A leucine at the start of a short helix lies at the centre of the site studied here, with a second leucine in the loop just before it and acidic and basic side chains around the pair. The target is a bacterial DnaA N-terminal domain-containing protein, possibly represented by a single domain, and the binder is a nanobody. All structures and binding outcomes described here are computed predictions, and none has been measured experimentally.

Target sequence: MSSESSKGNNPVLWEKLLNELEDKLQLGLLDRLRRVAAYHFEGDILILEPGTDQDREYFKGKAINQTLRLFAEKVAKVEKVRID

Starting nanobody: QVQLVESGGGLVQAGGSLRLSCAASGLTFSDNPSGWFRQAPGKEREFVAAIFDGGSTRYADSVKGRFTISRDNSKNTQYLQMNSLKPEDTAVYYCAAEVISPDPDIPPRVYWGQGTQVTVSS

Here is the predicted structure of the unmutated complex.
């Protein structure tokens, strides 16, 4: 029942971000973030490994990437989101 | 102009069932994620259920196993089937949809219905 740290390095902060997206009806982002292969918080950067190439392109869309950055900044105090 | 119109709310005894409907105009549920939120008096609005553009679903823990979200794309309508209702389910229920623009420079927009009252009496 413990959190799986192999997906990423901060499950508490990750779930906080996901809950904020849910509360603000950011459903497209929420769905795709929940299925990432990995995430990692490094200093001021959130790094994502998307679950599929389609999800990668979704995250790289200018408006979607900006929305994700704003939520990550608000919740996790990061300055940048990098899509690997 | 986008409109979301809820119906199907009302008064029901505990243990009963209701089916909420949300008809959309100005957006298409088949292309956009959508869901239901609820707000009880004196409480914050809370997530209930969502159906994503690929058809997968997600539920709040408090309603899992009792509520089912679905949609009928030919009628551009989404539904919330609520079974085994409890007094704590009493709230105004809101239909919501996220519309993603084909222009990548335009952020997604969230639209809300006016709400429909569900009251569950013991």
């Amino acid at each position: 029942m413990s959190s799986e740290s192999s997906k990423g390095n901060n499950p508490v902060l990750w779930e906080k971000l996901l809950n904020e997206l849910e509360d603000k009806l950011q459903l497209g982002l929420l769905d795709r973030l929940r299925r990432v292969a990995a995430y990692h918080f490094e200093g001021d950067i959130l790094i994502l490994e998307p679950g599929t190439d389609q999800d990668r392109e979704y995250f790289k869309g200018k408006a979607i990437n900006q929305t994700l950055r704003l939520f990550a900044e608000k919740v996790a105090k990061v300055e940048k989101v990098r899509i690997d | 102009q986008v409109q979301l119109v809820e119906s199907g709310g009302g008064l029901v005894q505990a243990g009963g069932s209701l089916r909420l409907s949300c008809a959309a105009s100005g957006l298409t549920f088949s292309d956009n994620p959508s869901g239901w939120f609820r707000q009880a008096p004196g409480k914050e609005r809370e997530f209930v259920a969502a159906i994503f553009d690929g058809g997968s679903t997600r539920y709040a823990d408090s309603v899992k196993g009792r509520f089912t979200i679905s949609r009928d794309n030919s009628k551009n309508t989404q539904y919330l089937q609520m079974n085994s209702l409890k007094p704590e389910d009493t709230a105004v229920y809101y239909c919501a949809a996220e519309v993603i623009s084909p222009d990548p420079d335009i952020p997604p927009r969230v639209y809300w219905g006016q709400g429909t009252q569900v009251t569950v009496s013991s």

Residues are numbered sequentially along each chain, without an antibody numbering scheme. In the starting model, the central leucine, target L27, is surrounded by binder P33, A50 and F52, while its neighbour L25 meets binder F37, A96, V110 and W112. CDR2 faces the target's charged residues E22, D31, R32 and R34, and CDR3 reaches across to target Y58 and K62 to I64. Each candidate carries one or more binder mutations and is compared with the reference, the best design so far, which is initially the starting nanobody.

With G35I, the binder likely ranks alongside the reference. This CDR1 glycine has no stable contact with the target, whereas isoleucine reaches target L27. However, binder A50 loses L27 and A96 loses L25, so the added bulk appears merely to redistribute the hydrophobic contact. G35 is kept.

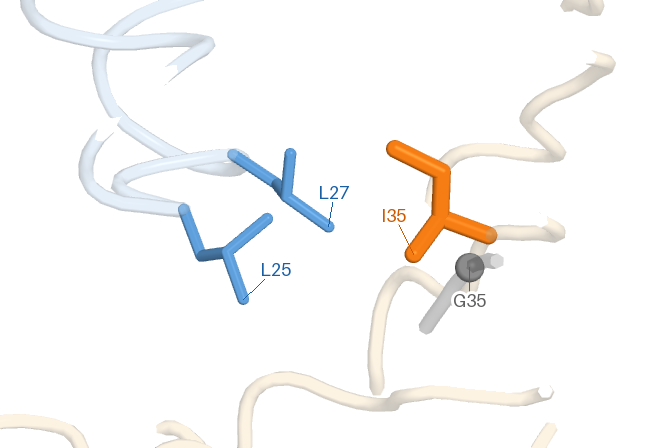
G35I beside target L25 and L27, with the old side chain in gray, the new one in orange and target residues in blue, as in all close-ups. Throughout, dashed lines are the polar contacts of just the one model drawn; the text goes by what most predictions agree on, which may be fewer bonds.

A96L is predicted neither to help nor to hurt binding. The CDR3 alanine rests against target L25, but the larger leucine only grazes L25 and L27. Binder R58 gains contact with target L30 while E98 loses its packing against Q26. The extra carbon atoms seem to find no useful space to fill, and A96 stays.

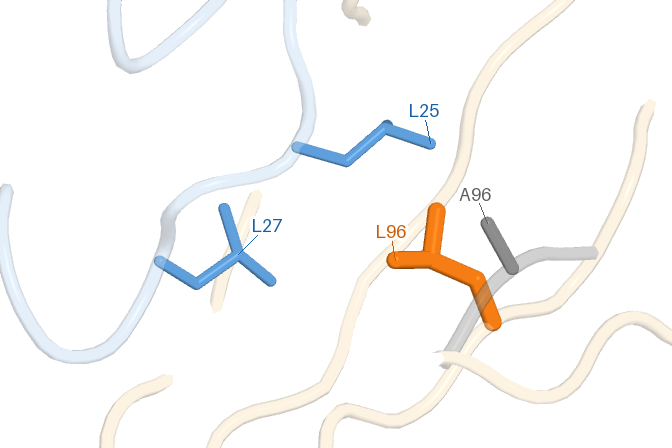
A96L near target L25 and L27.

Together, P33H, A50V and E98G render the binder less potent in the prediction. In the reference, P33 and A50 flank target L27, and E98 lies against Q26 while hydrogen bonding to the backbone of L27 and G28. The candidate cannot be placed reliably on the target. Crowding of L27 and loss of the hydrogen bonds are both plausible causes, but this combination cannot separate them.

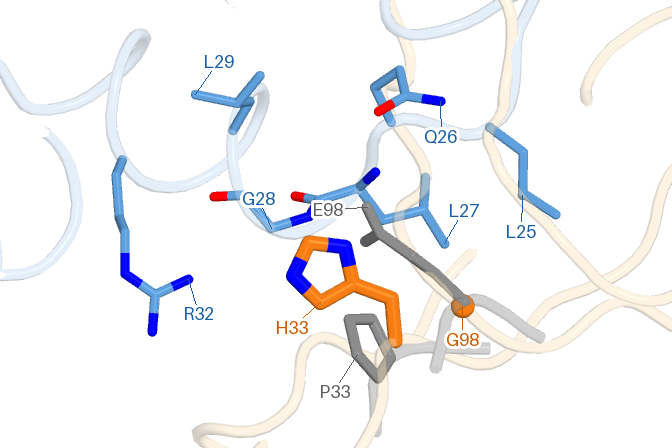
P33H and E98G, overlaid on the earlier design's pose, near target L25 to L29 and R32.

The sequence containing E98I is expected to bind more loosely, and its position on the target is uncertain. Isoleucine has no side-chain group that can replace the glutamate's hydrogen bonds to target L27 and G28. Backbone NH groups at the start of a helix lack partners within that helix, which probably explains why a carboxylate suits this spot.

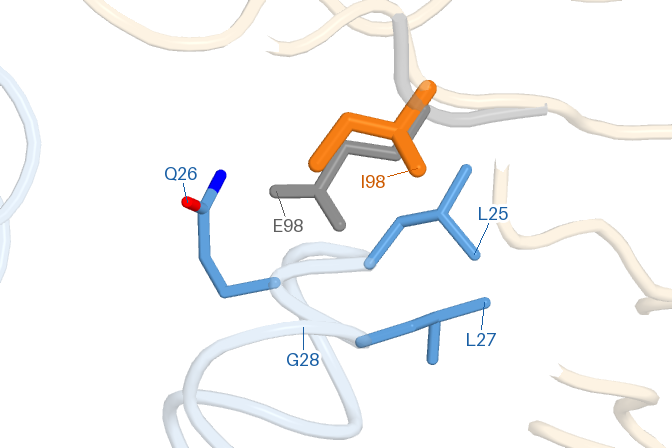
E98I, overlaid on the earlier design's pose, near target L25, Q26, L27 and G28.

With S34Y, D53Y and S56A, the binder likely ranks below the reference. The two serines make only marginal contact, S34 with target L27 and S56 with D31, whereas D53 forms a salt bridge with target R32. No dependable complex emerges. Losing that charge pair may matter, as may accommodating two large rings.

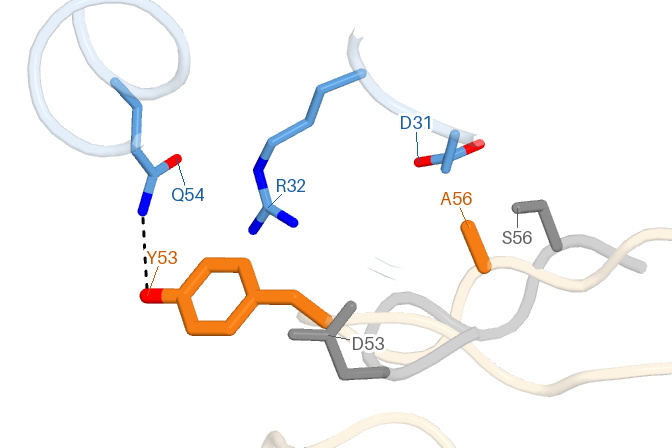
D53Y and S56A near target D31, R32 and Q54.

D105E has no clear effect on predicted binding. The CDR3 aspartate lies against target K62, and the longer glutamate keeps that contact and adds a salt bridge. Pairs of flexible charged side chains often gain little over their interactions with water, which may be the case here. D105 is retained.

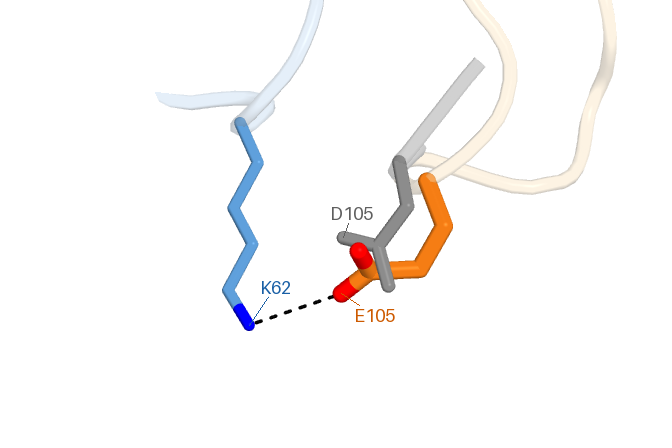
D105E beside target K62.

E98D renders the binder less potent in the model, which finds no convincing placement for it. Aspartate preserves the charge but is one methylene shorter. Taken with E98I, this suggests that binder position 98 needs both the carboxylate and enough reach to pass target Q26 and meet the backbone of L27 and G28.

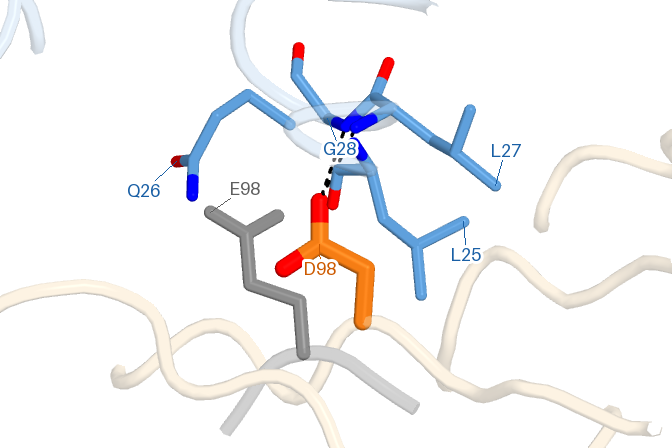
E98D, overlaid on the earlier design's pose, near target L25, Q26, L27 and G28.

The sequence containing G54S is predicted to bind more tightly. The CDR2 glycine has no persistent target contact, while serine donates a hydrogen bond to target D31. Binder S56 now bonds to D31 as well, R58 bonds to target N19, and F52 gains contact with L30. A small hydroxyl seems well matched to this carboxylate and may help settle the whole loop. This candidate becomes the reference.

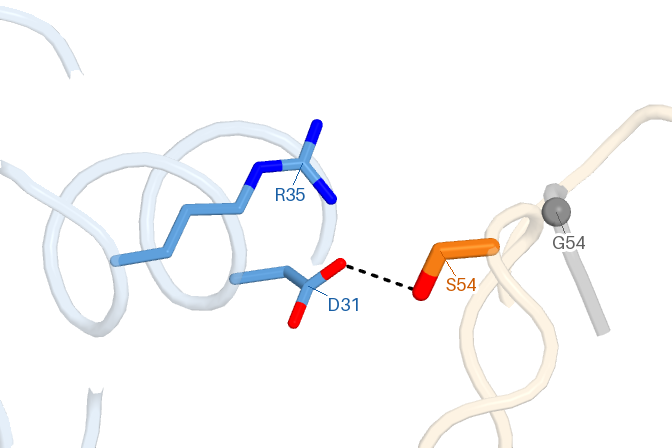
G54S near target D31 and R35.

With F52L, P104G and I106V, the binder likely ranks above the reference. Leucine keeps the phenylalanine's contacts with target L27, L30 and D31. Glycine gives up the proline's contact with target G61 but extends the backbone hydrogen bonding from A63 to I64, perhaps because it is more flexible. Valine, like isoleucine, only brushes A63. Elsewhere, binder S54 adds a backbone hydrogen bond to D31 and I100 meets target G28, while the S56 and R58 hydrogen bonds just gained disappear, along with the packing of D105 against K62. No single mutation can be credited, and all three enter the reference.

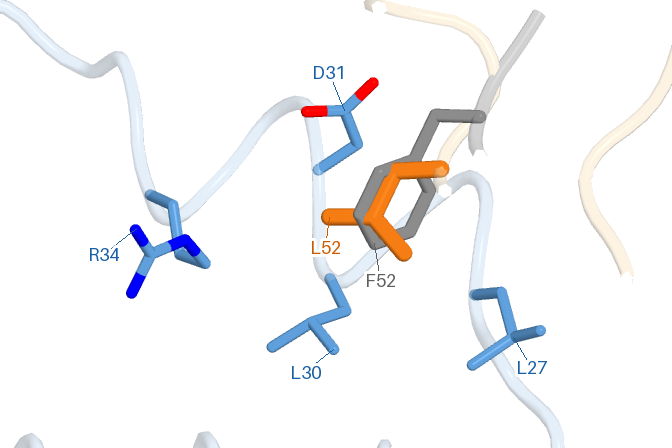
F52L among target L27, L30, D31 and R34.

The combination of S34H, D53R and D105S is computed to hurt binding severely, and the complex is too uncertain to interpret. Arginine puts a positive charge where binder D53 pairs with target R32, so repulsion is a reasonable suspect. Yet the candidate also enlarges S34, near target L27, and replaces D105, which in this reference hydrogen bonds to the backbone of K62.

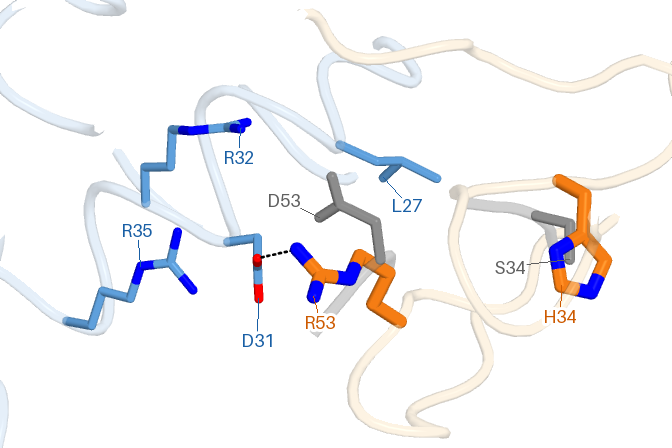
D53R and S34H near target L27, D31, R32 and R35.

I100L leaves the binder about equally potent in the prediction. Isoleucine contacts target G28 and Y58, whereas leucine keeps only G28. The contact with Y58 therefore seems dispensable, at least when a similar aliphatic side chain remains. The reference keeps I100.

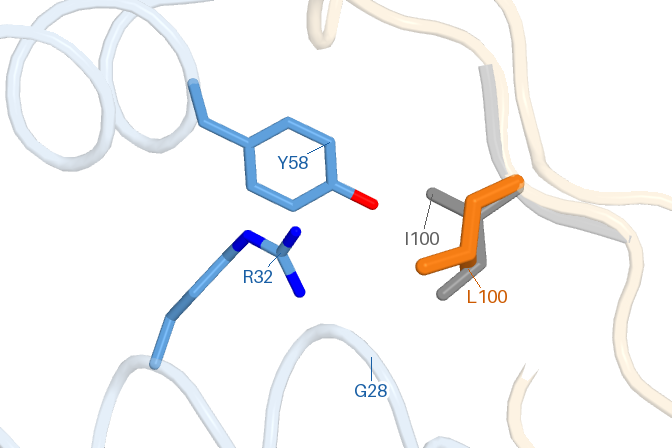
I100L near target G28, R32 and Y58.

The sequence containing R58G is expected to bind more loosely. This CDR2 arginine lies against target E22 and R34 and forms a salt bridge with E22, while glycine scarcely reaches E22. The packing and charge pairing evidently outweigh any repulsion from the nearby R34.

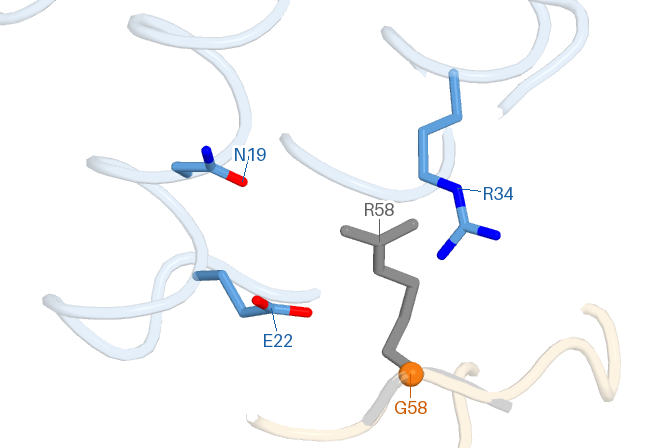
R58G near target N19, E22 and R34.

With L52K, the binder likely ranks far below the reference. Lysine forms a salt bridge with target D31 but abandons the leucine's packing against L27, L30 and D31, and brings its charge close to R34. Binder D53 also loses its bridge to R32, and S54 its hydrogen bonds to D31. The new charge pair appears poor compensation for a hydrophobic contact and the polar network beside it.

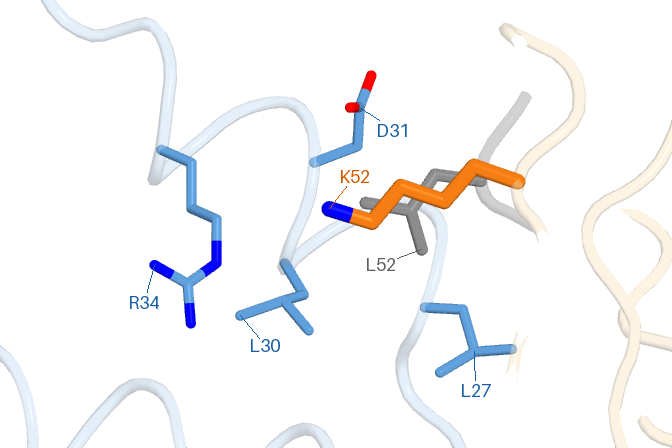
L52K among target L27, L30, D31 and R34.

V110F is predicted to help binding. Both valine and phenylalanine at this CDR3 position rest against target L25, so the gain involves no new partner. The broader aromatic ring probably covers the leucine more completely. The mutation is carried into the reference.

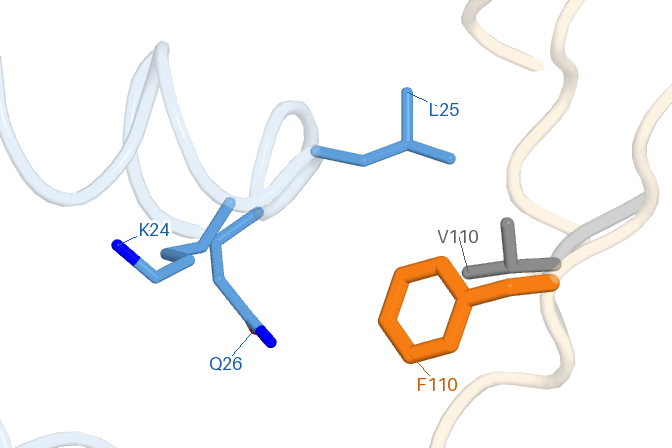
V110F beside target K24, L25 and Q26.

P33T, A97M and E98M together render the binder far less potent in the model, and it shifts on the target. Threonine only skims target L25 and L27, and M97 is as marginal to L25 as the alanine. M98 lies against L25 and Q26 without the glutamate's hydrogen bonds. Binder A50 loses L27 and L52 loses D31, and new contacts, including a salt bridge from binder R58 to target D31, do not compensate. The result agrees with the other replacements of E98, although the accompanying mutations may contribute.

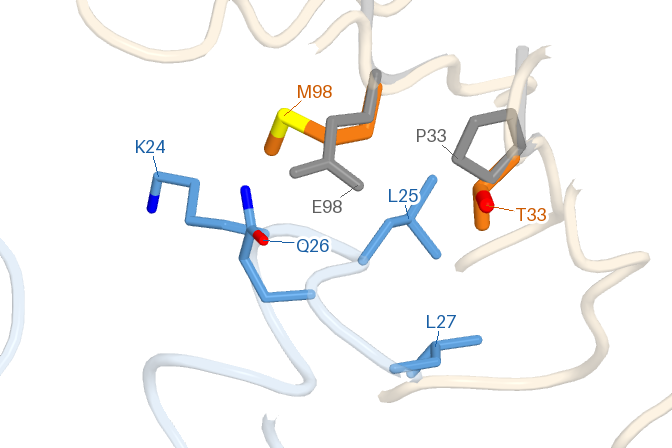
E98M and P33T near target K24 to L27, with the old binder overlaid on the new pose.

The sequence containing D53W, G104P and V106I is predicted to bind much more loosely. Tryptophan lies against target R32 but cannot form the aspartate's salt bridge. The other two mutations restore starting residues: P104 regains target G61 but loses the backbone bond to I64, and position 106 remains peripheral to A63. Binder I100 also loses G28, while D105 again lies against K62. The penalty could arise in either loop or in both.

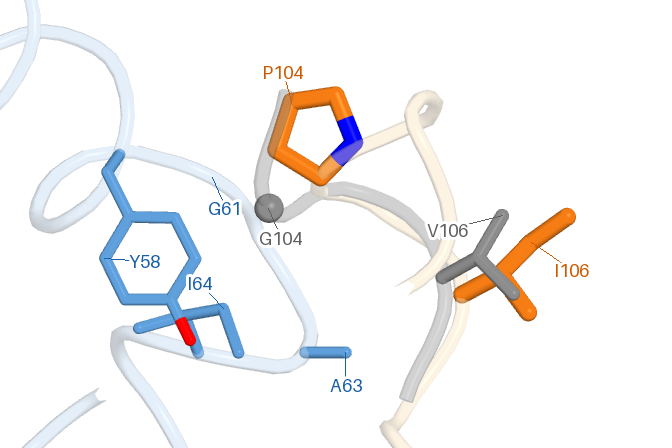
G104P and V106I near target Y58, G61, A63 and I64.

With L52S, S54T and I100Y, the binder likely ranks far below the reference, and no trustworthy arrangement is found. Serine removes much of the nonpolar surface facing target L27, threonine adds a branch at the hydrogen bond to D31, and tyrosine needs more room between G28 and Y58. The first would fit the result for L52K, but none is tested alone.

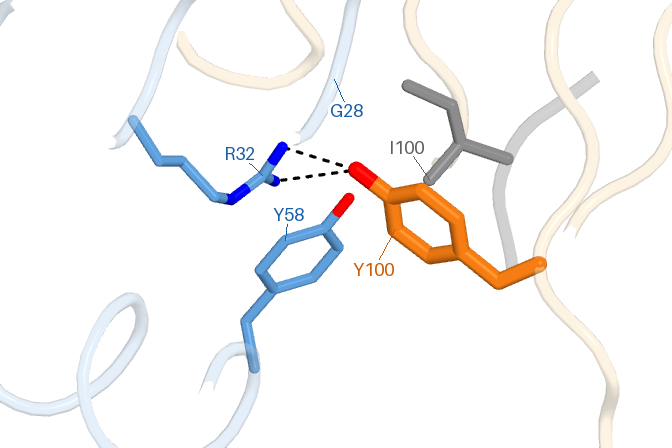
I100Y near target G28, R32 and Y58.

S34N, I100E and G104R jointly hurt predicted binding. N34 remains at the fringe of target L27. E100 gives up G28 but forms a salt bridge with R32 and a hydrogen bond with Y58. R104 reaches target E57 and G61, and its backbone bonds to K62 and A63 instead of A63 and I64. Binder E98 loses its packing against Q26. The added polar contacts do not account for the decline, though the cost of stripping water from charged groups may play a part.

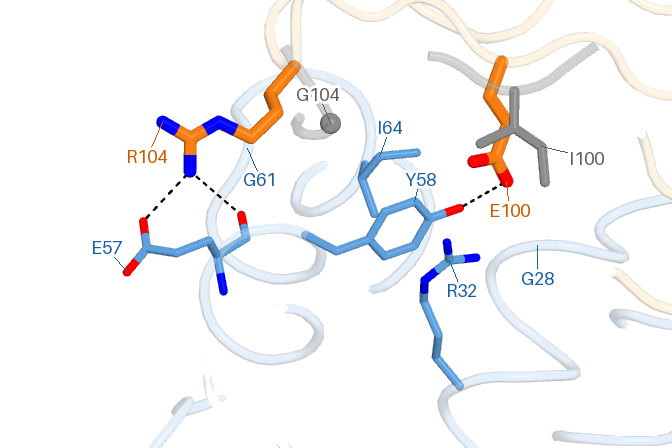
G104R and I100E near target G28, R32, E57, Y58, G61 and I64.

A50S renders the binder far less potent in the prediction. Serine contacts target L27 just as alanine does, so the contacts alone do not explain the loss. One possibility is that the hydroxyl is buried against the leucine without a hydrogen-bonding partner. A50 is kept.

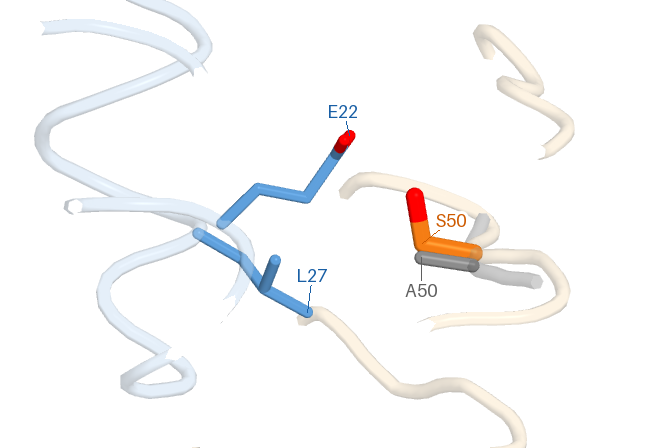
A50S near target E22 and L27.

The best design overall is thus the reference established by V110F, which carries F52L, G54S, P104G, I106V and V110F. Its interface is modelled with confidence, and it is predicted to bind far better than the starting nanobody.

Final sequence: QVQLVESGGGLVQAGGSLRLSCAASGLTFSDNPSGWFRQAPGKEREFVAAILDSGSTRYADSVKGRFTISRDNSKNTQYLQMNSLKPEDTAVYYCAAEVISPDGDVPPRFYWGQGTQVTVSS

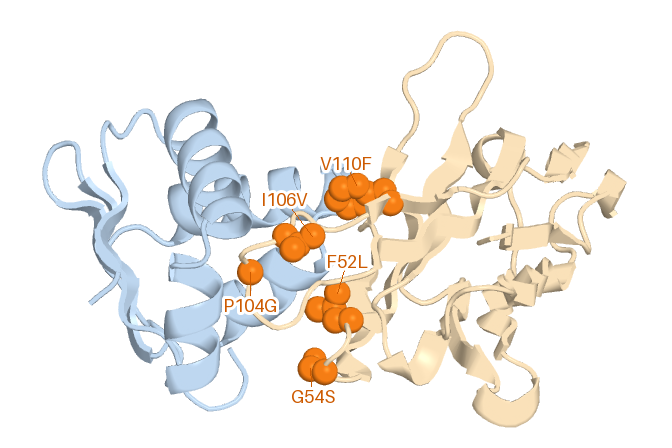
The final complex, with the target in pale blue, the binder in pale orange and the side chains that differ from the start as orange spheres.

The predictions favor a binder that covers the target's two leucines with nonpolar side chains. Target L27 is served by binder P33, a small A50 and a hydrophobic residue at 52, and L25 by F37, A96, W112 and, preferably, phenylalanine at 110. Beside this core, they favor glutamate at 98 to reach the backbone of target L27 and G28, serine at 54 to hydrogen bond with D31, and arginine at 58 to pair with E22. Aspartate at 53 opposite target R32, an aliphatic residue at 100 and glycine at 104 along the backbone of A63 and I64 are also favored, although that evidence comes largely from combined mutations.

The predictions disfavor polar or charged replacements at 50 and 52, shortening or neutralizing E98, and removing the R58 side chain. Extra bulk at 35 or 96 brings no expected benefit, and a new salt bridge is worth little in these models if it displaces the packing and hydrogen bonds already in place.